The target is a putative polyketide cyclase / dehydrase and lipid transferase from Phascolarctobacterium.

Target sequence: MITSQIQATLPYNIKTVWQAVTDIKNYHWRSDLSHTEVLNKYQFTEYAKNGMSTHFTTTVFQPYSCWEFTLENSSISGRWRGIFVEQGTSTLVNFTEEITSKKFYLKPILKFYLRRQQKLFIKDLQTYLQKKETKCKS

Starting minibinder: MRIEISEDGRTVRMDDVADDNRALHEEFKRPLLKSLRLLRKYGSAGLRRKGLAEFREIAKFFEDDKNAEQQ

Computed backbone of the complex, before any changes:
Amino acid sequence: MITSQIQATLPYNIKTVWQAVTDIKNYHWRSDLSHTEVLNKYQFTEYAKNGMSTHFTTTVFQPYSCWEFTLENSSISGRWRGIFVEQGTSTLVNFTEEITSKKFYLKPILKFYLRRQQKLFIKDLQTYLQKKETKCKS
Amino acid sequence: MRIEISEDGRTVRMDDVADDNRALHEEFKRPLLKSLRLLRKYGSAGLRRKGLAEFREIAKFFEDDKNAEQQ
């Protein structure tokens, strides 16, 4: 099992950040996804551009505070936890993944892959929120 | 940056690595070679072919840092 964590302070209020992260149907800002499918209140699937589908089950949903879910695909299984903390007009996010590889040959690269994915997620989120803010103020 | 995995999966070449990211990208090369070695040592011929294609897809994810950094 590999644990990977990323922290970032986003210059947006917590409602804005929470809504962007939890709006599963609006996947277009995610550069690694082709589409998503919401199955019900607790379950959704992400389809990556590389053809991999990952199934997610929400286990904790505390608006503006914490979102946890389990995840599973043909290569990995694990958990994700998102912690959101209001800091004035900004939001601190702390995203943690605990992942187990199902494939022995993926184990050496898994932590590097997860770290890269987390950085991409934060970058995509920042880009999306910046464009959304600019559009509203133009 | 580009990452090239040889046809037999024994060597990895990284080209056009930006200086400010060199240490991070070099840190990825060693675990990638280790993963490729595990695939060669313990994988069947069919699994080796499938796994090599998978590693080339994973490598592309790291090659796209230009897009991730610029956006």

Every structure and outcome below is a computed prediction, and none has been confirmed by experiment.

## Proline to serine

Q: The binder's P31, in its first helix, rests against the target's P108 and F112. What does P31S do?

A: This mutant is expected to be a much stronger binder and becomes the best design so far. S31 keeps the same partners, and the binder's E27 gains a salt bridge to target K111. Proline lacks the backbone hydrogen that helical bonding needs, so replacing it probably lets the helix sit better.

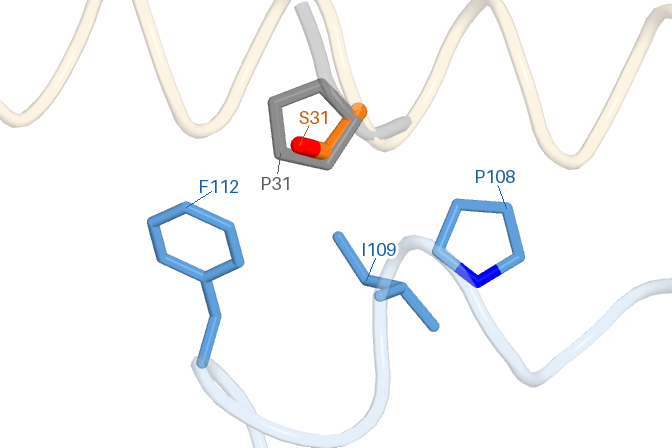
P31S near target P108, I109 and F112, with the old side chain gray, the new one orange and target residues blue. Only one of the repeated predictions is pictured each time, with dashes for its possible hydrogen bonds; some don't hold up in repeat predictions, and the text doesn't count them.

## Positions 34 and 63

Q: In the first helix, K34 lies against target P108, while E63 in the second only grazes target R116. How does K34N/E63V fare?

A: The calculation disfavors it. Both contacts persist, and binder L24 now meets target F112, so the contacts offer no explanation. Asparagine and valine are relatively poor helix formers, which may matter.

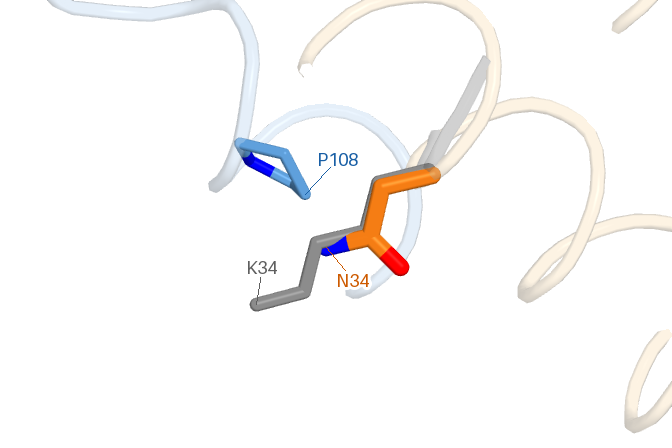
K34N beside target P108.

## A charge reversal

Q: What if the same lysine, next to target P108, changes alone through K34E?

A: The modelled interaction stays about the same, and K34 is retained. E34 still touches P108, suggesting that this contact depends little on charge.

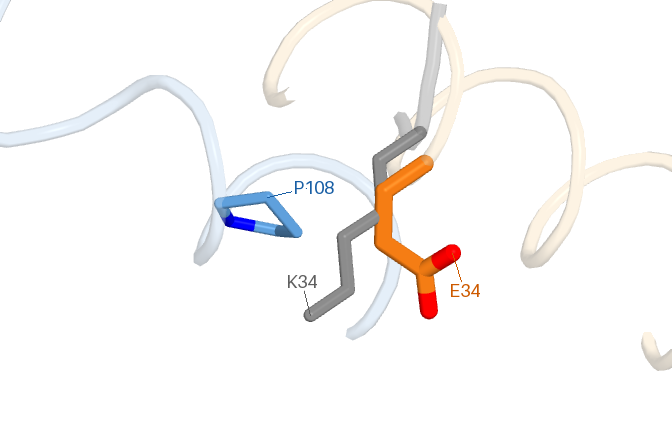
K34E beside target P108.

## Along the first helix

Q: Binder L24 brushes target F112, F28 packs against it, and L39 sits on target Y105. What comes of L24I/F28I/L39Y?

A: The combination is predicted to destabilize the complex greatly. Both isoleucines contact F112, Y39 stays on Y105, and binder S31 reaches target I109. However, the salt bridge from E27 to target K111 disappears, as does L47's contact with target F104. The new shapes may shift the helix, though no single mutation can be blamed.

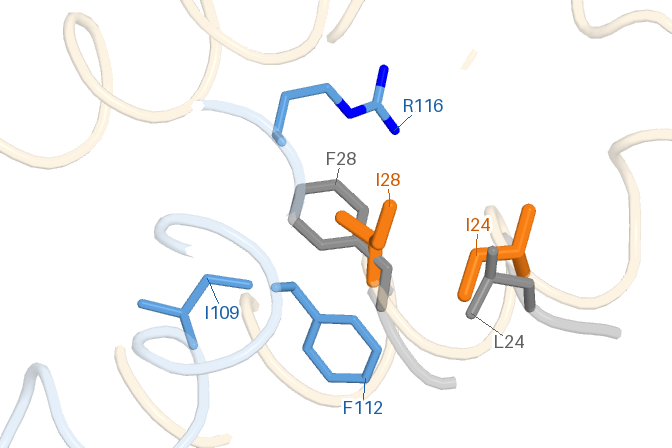
F28I and L24I with target I109, F112 and R116.

## Methionines and a leucine

Q: Binder L39 touches target Y105, and L47 touches both F104 and Y105. In the second helix, F61 spans target Y113, R116, Q117 and L120. How about L39M/L47M/F61L?

A: The modelled interaction gets much weaker. Both methionines reach Y105, but M47 misses F104, and L61 gives up Q117 and L120. Neighboring binder F62 loses target F112, Y113 and its backbone hydrogen bond to R116. Packing seems to loosen at both ends of the interface.

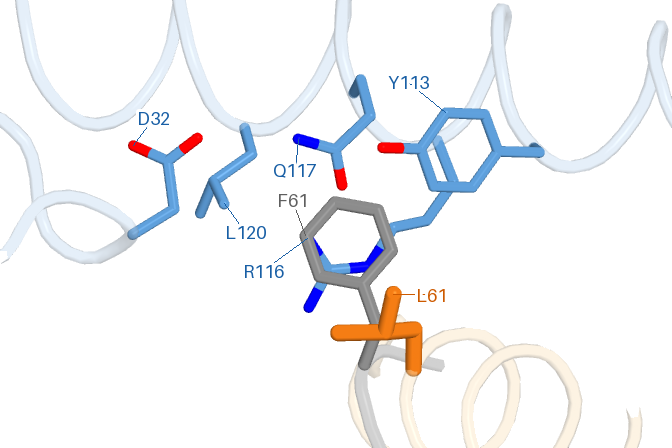
F61L with target Y113, R116, Q117 and L120.

## Positions 55 and 65

Q: On the second helix, F55 lies against target Y105, L106 and I109, and D65 forms a salt bridge with target R116. What happens with F55L/D65T?

A: The pair is predicted to stabilize the complex, and both mutations carry forward. L55 keeps only Y105, while T65 hydrogen-bonds to R116 and packs against it and target L120. Binder E69 gains a salt bridge to target K119, and L24 settles on target F112. These gains may outweigh the losses, which include F61's backbone bond to R116 and F62's contact with target Y113.

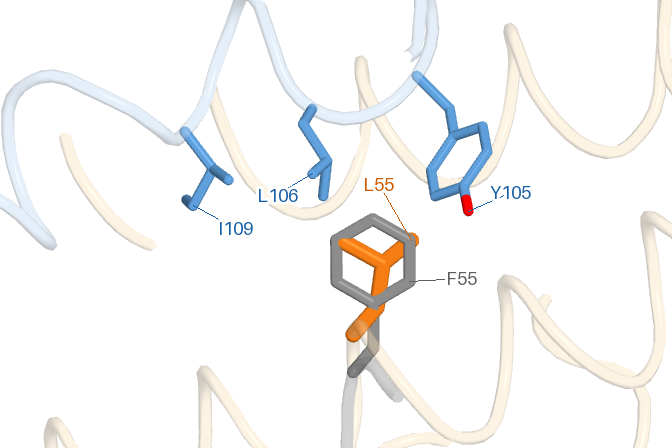
F55L with target Y105, L106 and I109.

## A glutamate at the rim

Q: E57, in the binder's second helix, makes only glancing contact with target N50. Does E57S matter?

A: The calculation is essentially indifferent, so E57 stays. Serine remains just as marginal, and a new contact between binder Q71 and target K123 brings no evident benefit.

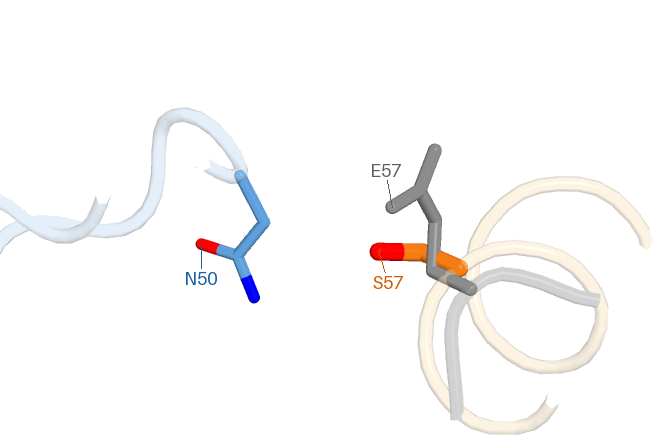
E57S near target N50.

## Threonine, asparagine and proline

Q: Binder S31 meets target P108 and F112, L39 meets Y105, and E57 skims N50. What is the effect of S31T/L39N/E57P?

A: This mutant is expected to be a far weaker binder. It cannot be placed reliably on the target, so its contacts are unknown. Proline within the second helix and a polar replacement for L39 are both plausible causes.

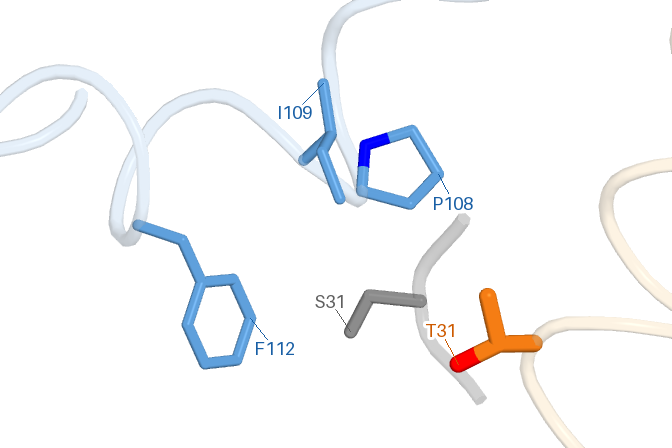
S31T with target P108, I109 and F112, the mutant overlaid on the earlier design's pose.

## Two acidic residues

Q: Binder E27 leans on target F112, and E69, near the end of the second helix, pairs with target R116 and K119. What does E27V/E69D change?

A: Predicted binding hardly moves, and neither mutation is kept. V27 still touches F112, and binder F62 regains target Y113. D69 packs less against K119 but preserves both salt bridges, so a shorter acid appears adequate.

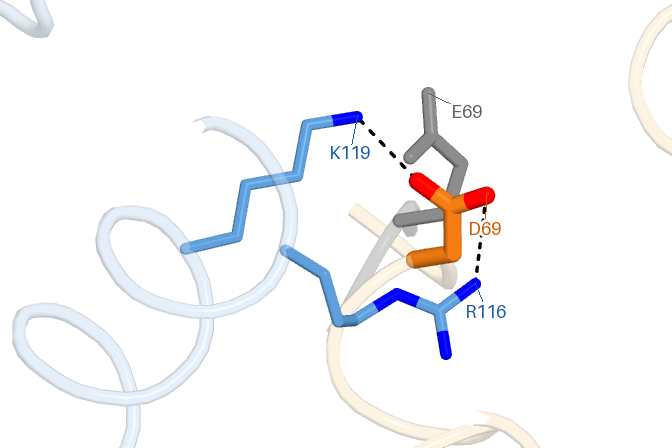
E69D with target R116 and K119.

## A loop and the second helix

Q: The binder's loop residue D16 has no lasting target contact. F62 packs against target R116 and forms a backbone hydrogen bond with it, while K66 barely reaches it. How does D16G/F62Y/K66I do?

A: The calculation favors it, making it the best design so far. Y62 loses the backbone bond but contacts target F112 as well as R116, I66 packs against R116, and G16 stays clear of the target. Trading lysine for isoleucine may ease charge repulsion and cover arginine's hydrocarbon stem, although the three mutations cannot be separated.

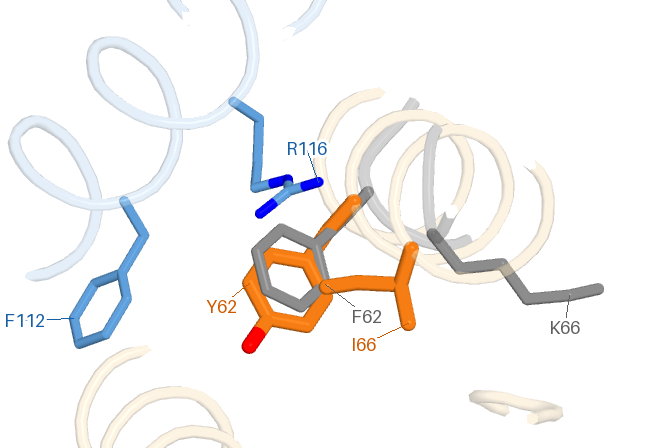
F62Y and K66I with target F112 and R116.

## Three hydroxyl or acidic side chains

Q: Binder S35 hydrogen-bonds to the backbone of target Y105 and touches P108. E54 hydrogen-bonds to target S75 and Y105, forms a salt bridge with K103 and contacts L106. Y62 rests on target F112 and R116. What follows from S35R/E54L/Y62H?

A: A large destabilization of the complex is predicted, and no dependable binding arrangement emerges. Leucine cannot make glutamate's polar bonds, and arginine may be too large for the serine's place. Histidine could contribute too.

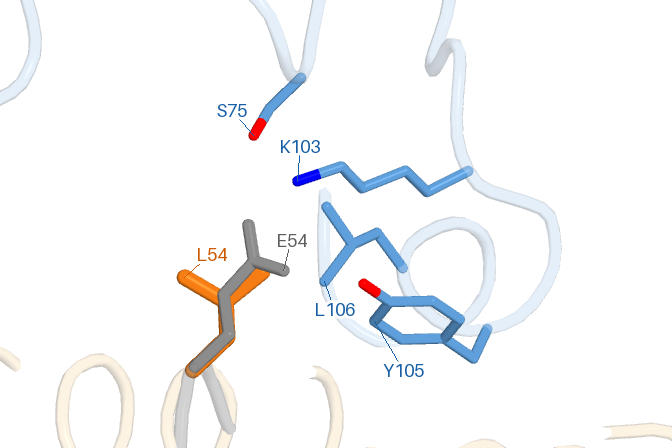
E54L with target S75, K103, Y105 and L106, the mutant overlaid on the earlier design's pose.

## Two first-helix leucines

Q: Binder L32 contacts target I109, and L39 contacts target Y105. What does L32M/L39K bring?

A: The result is expected to be a much weaker binder. Both new residues keep those partners, but binder S35 loses contact with target P108. A charged lysine may suit this hydrophobic patch poorly, though methionine's share is unknown.

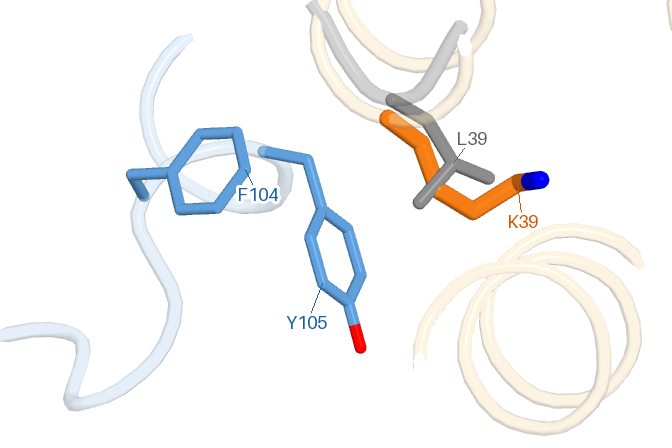
L39K with target F104 and Y105.

## A leucine in each helix

Q: With binder L32 on target I109 and L55 on target Y105, how does L32F/L55P turn out?

A: It is strongly disfavored by the calculation. The binder adopts a different pose, in which neither new residue holds a steady target contact. Proline probably distorts the second helix, and phenylalanine may add crowding.

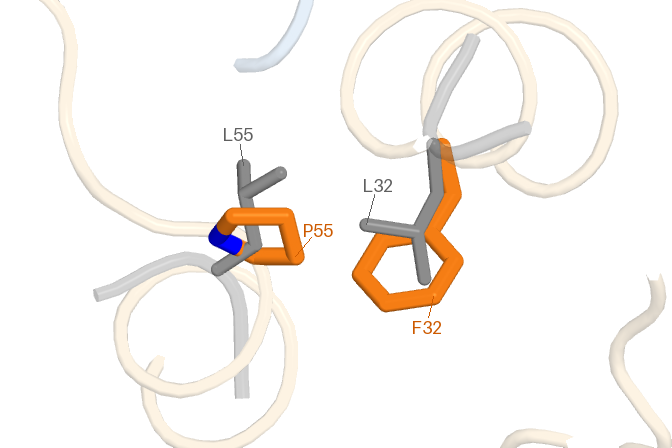
L55P and L32F, with the old binder overlaid on the new pose and no target residue close enough to draw.

## Glutamate to aspartate

Q: In the best design so far, E27 forms a salt bridge with target K111 and touches F112. What about E27D?

A: The modelled interaction is about as strong as before, and E27 remains. D27 keeps F112 but loses the salt bridge, which suggests that this charge pair contributes little.

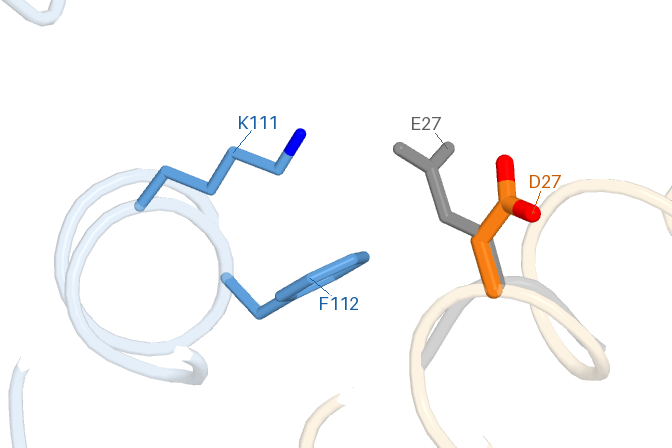
E27D with target K111 and F112.

## Tyrosines and a methionine

Q: Binder L32 touches target I109, F61 covers Y113, R116, Q117 and L120, and I66 lies on R116. Where does L32Y/F61Y/I66M lead?

A: The modelled interaction gets weaker. All three replacements keep their partners, leaving the cause unclear. One possibility is the cost of putting tyrosine hydroxyls into hydrophobic packing.

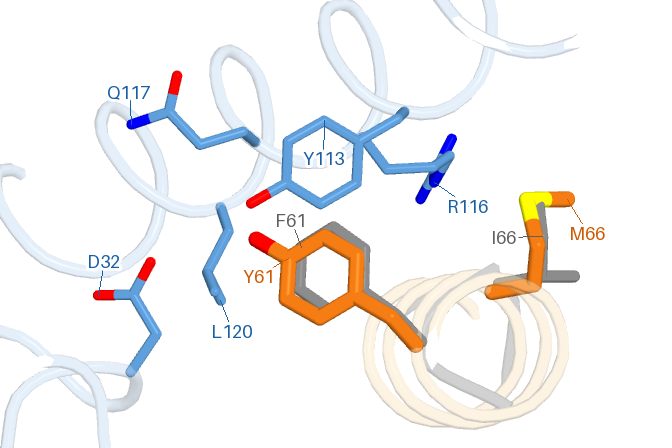
F61Y and I66M with target Y113, R116, Q117 and L120.

## A pair of tryptophans

Q: Binder L55 sits against target Y105, and Y62 against target F112 and R116. What does L55W/Y62W do?

A: These mutations are predicted to destabilize the complex severely. W55 adds target L106 and I109, and W62 keeps its partners. Yet binder E54 loses L106 and its hydrogen bond to target S75, while S31 loses target P108. The bulky rings may push neighboring residues out of place.

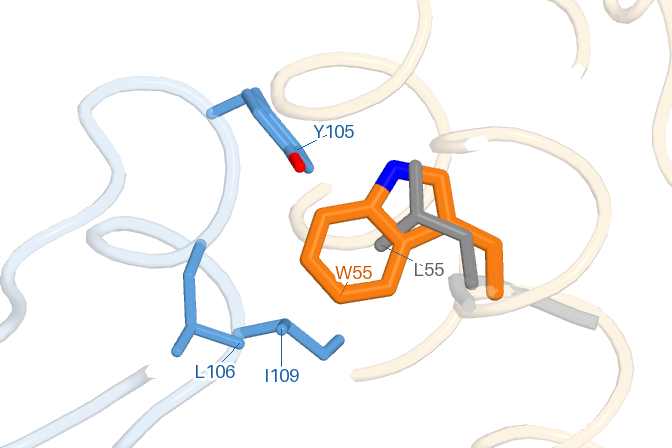
L55W with target Y105, L106 and I109.

## Removing a hydroxyl

Q: Y42, in the binder's first helix, packs against target F104. How does Y42F compare?

A: The calculation shows no real preference, and tyrosine is kept. F42 makes the same contact, so the ring probably matters more than the hydroxyl.

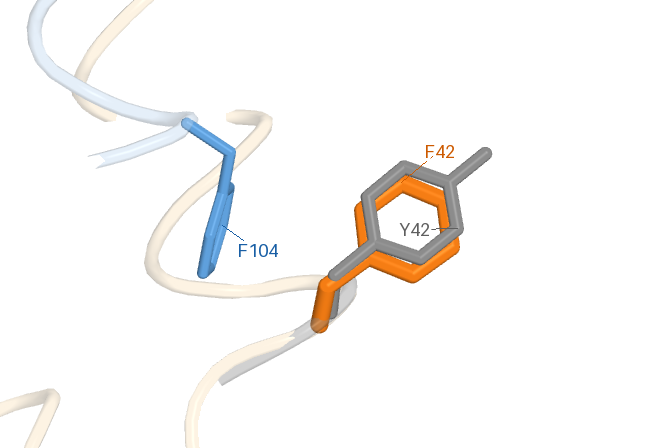
Y42F beside target F104.

## Positions 38 and 61

Q: Binder L38 contacts target F104, Y105 and P108, while F61 contacts target Y113, R116, Q117 and L120. What results from L38I/F61L?

A: Expected binding is roughly unchanged, and the pair is not adopted. I38 keeps its partners, L61 lets go of L120, and binder Y62 loses target F112. Leucine seems tolerable at 61, hinting that the methionines drove the predicted loss in L39M/L47M/F61L, although the background differs.

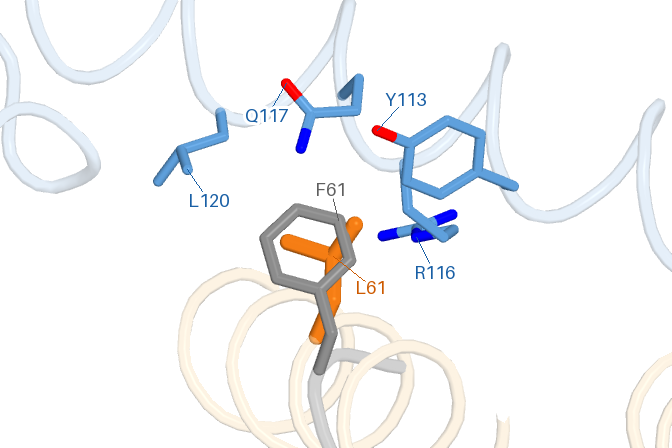
F61L with target Y113, R116, Q117 and L120.

## What the predictions favor

The best design overall carries D16G/P31S/F55L/F62Y/D65T/K66I. It has a confidently modelled interface and is expected to be a much stronger binder than the starting design.

Final sequence: MRIEISEDGRTVRMDGVADDNRALHEEFKRSLLKSLRLLRKYGSAGLRRKGLAELREIAKFYEDTINAEQQ

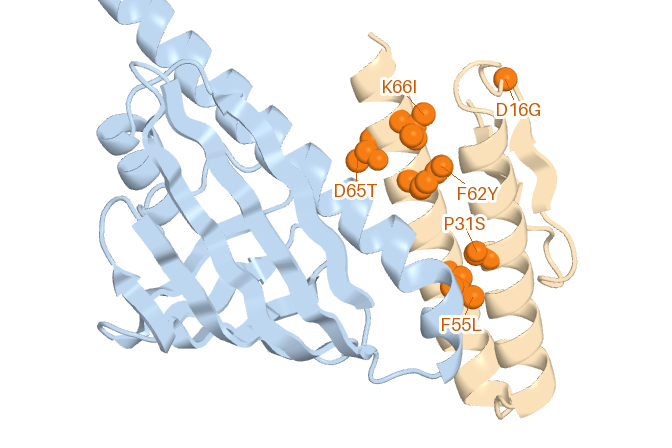
The final complex, with the target pale blue, the binder pale orange and side chains that differ from the start as orange spheres.

The predictions favor two intact helices covering the target's hydrophobic F104, Y105, P108, I109, F112 and Y113. Binder F28, L32, L38, L39, L47, L55 and I58 supply much of that packing, with an aromatic ring at 42 and phenylalanine or leucine at 61. Serine in place of proline at 31 is the one gain traced to a single mutation. Every mutant replacing L39 or L32 is disfavored, though always alongside other changes.

The polar contacts to preserve appear to be binder S35 with the backbone of target Y105, and binder E54 with target S75, K103 and Y105. Around target R116, the calculation favors the packing and hydrogen bonding of binder Y62, T65 and I66 together, with an acid at 69 reaching target K119 as well. Binder positions 27, 34 and 57 tolerate some variation.

The predictions argue against prolines within either helix, polar or charged residues at 39, and paired tryptophans at 55 and 62. Extra bulk appears to be of little use here when it displaces the contacts around it.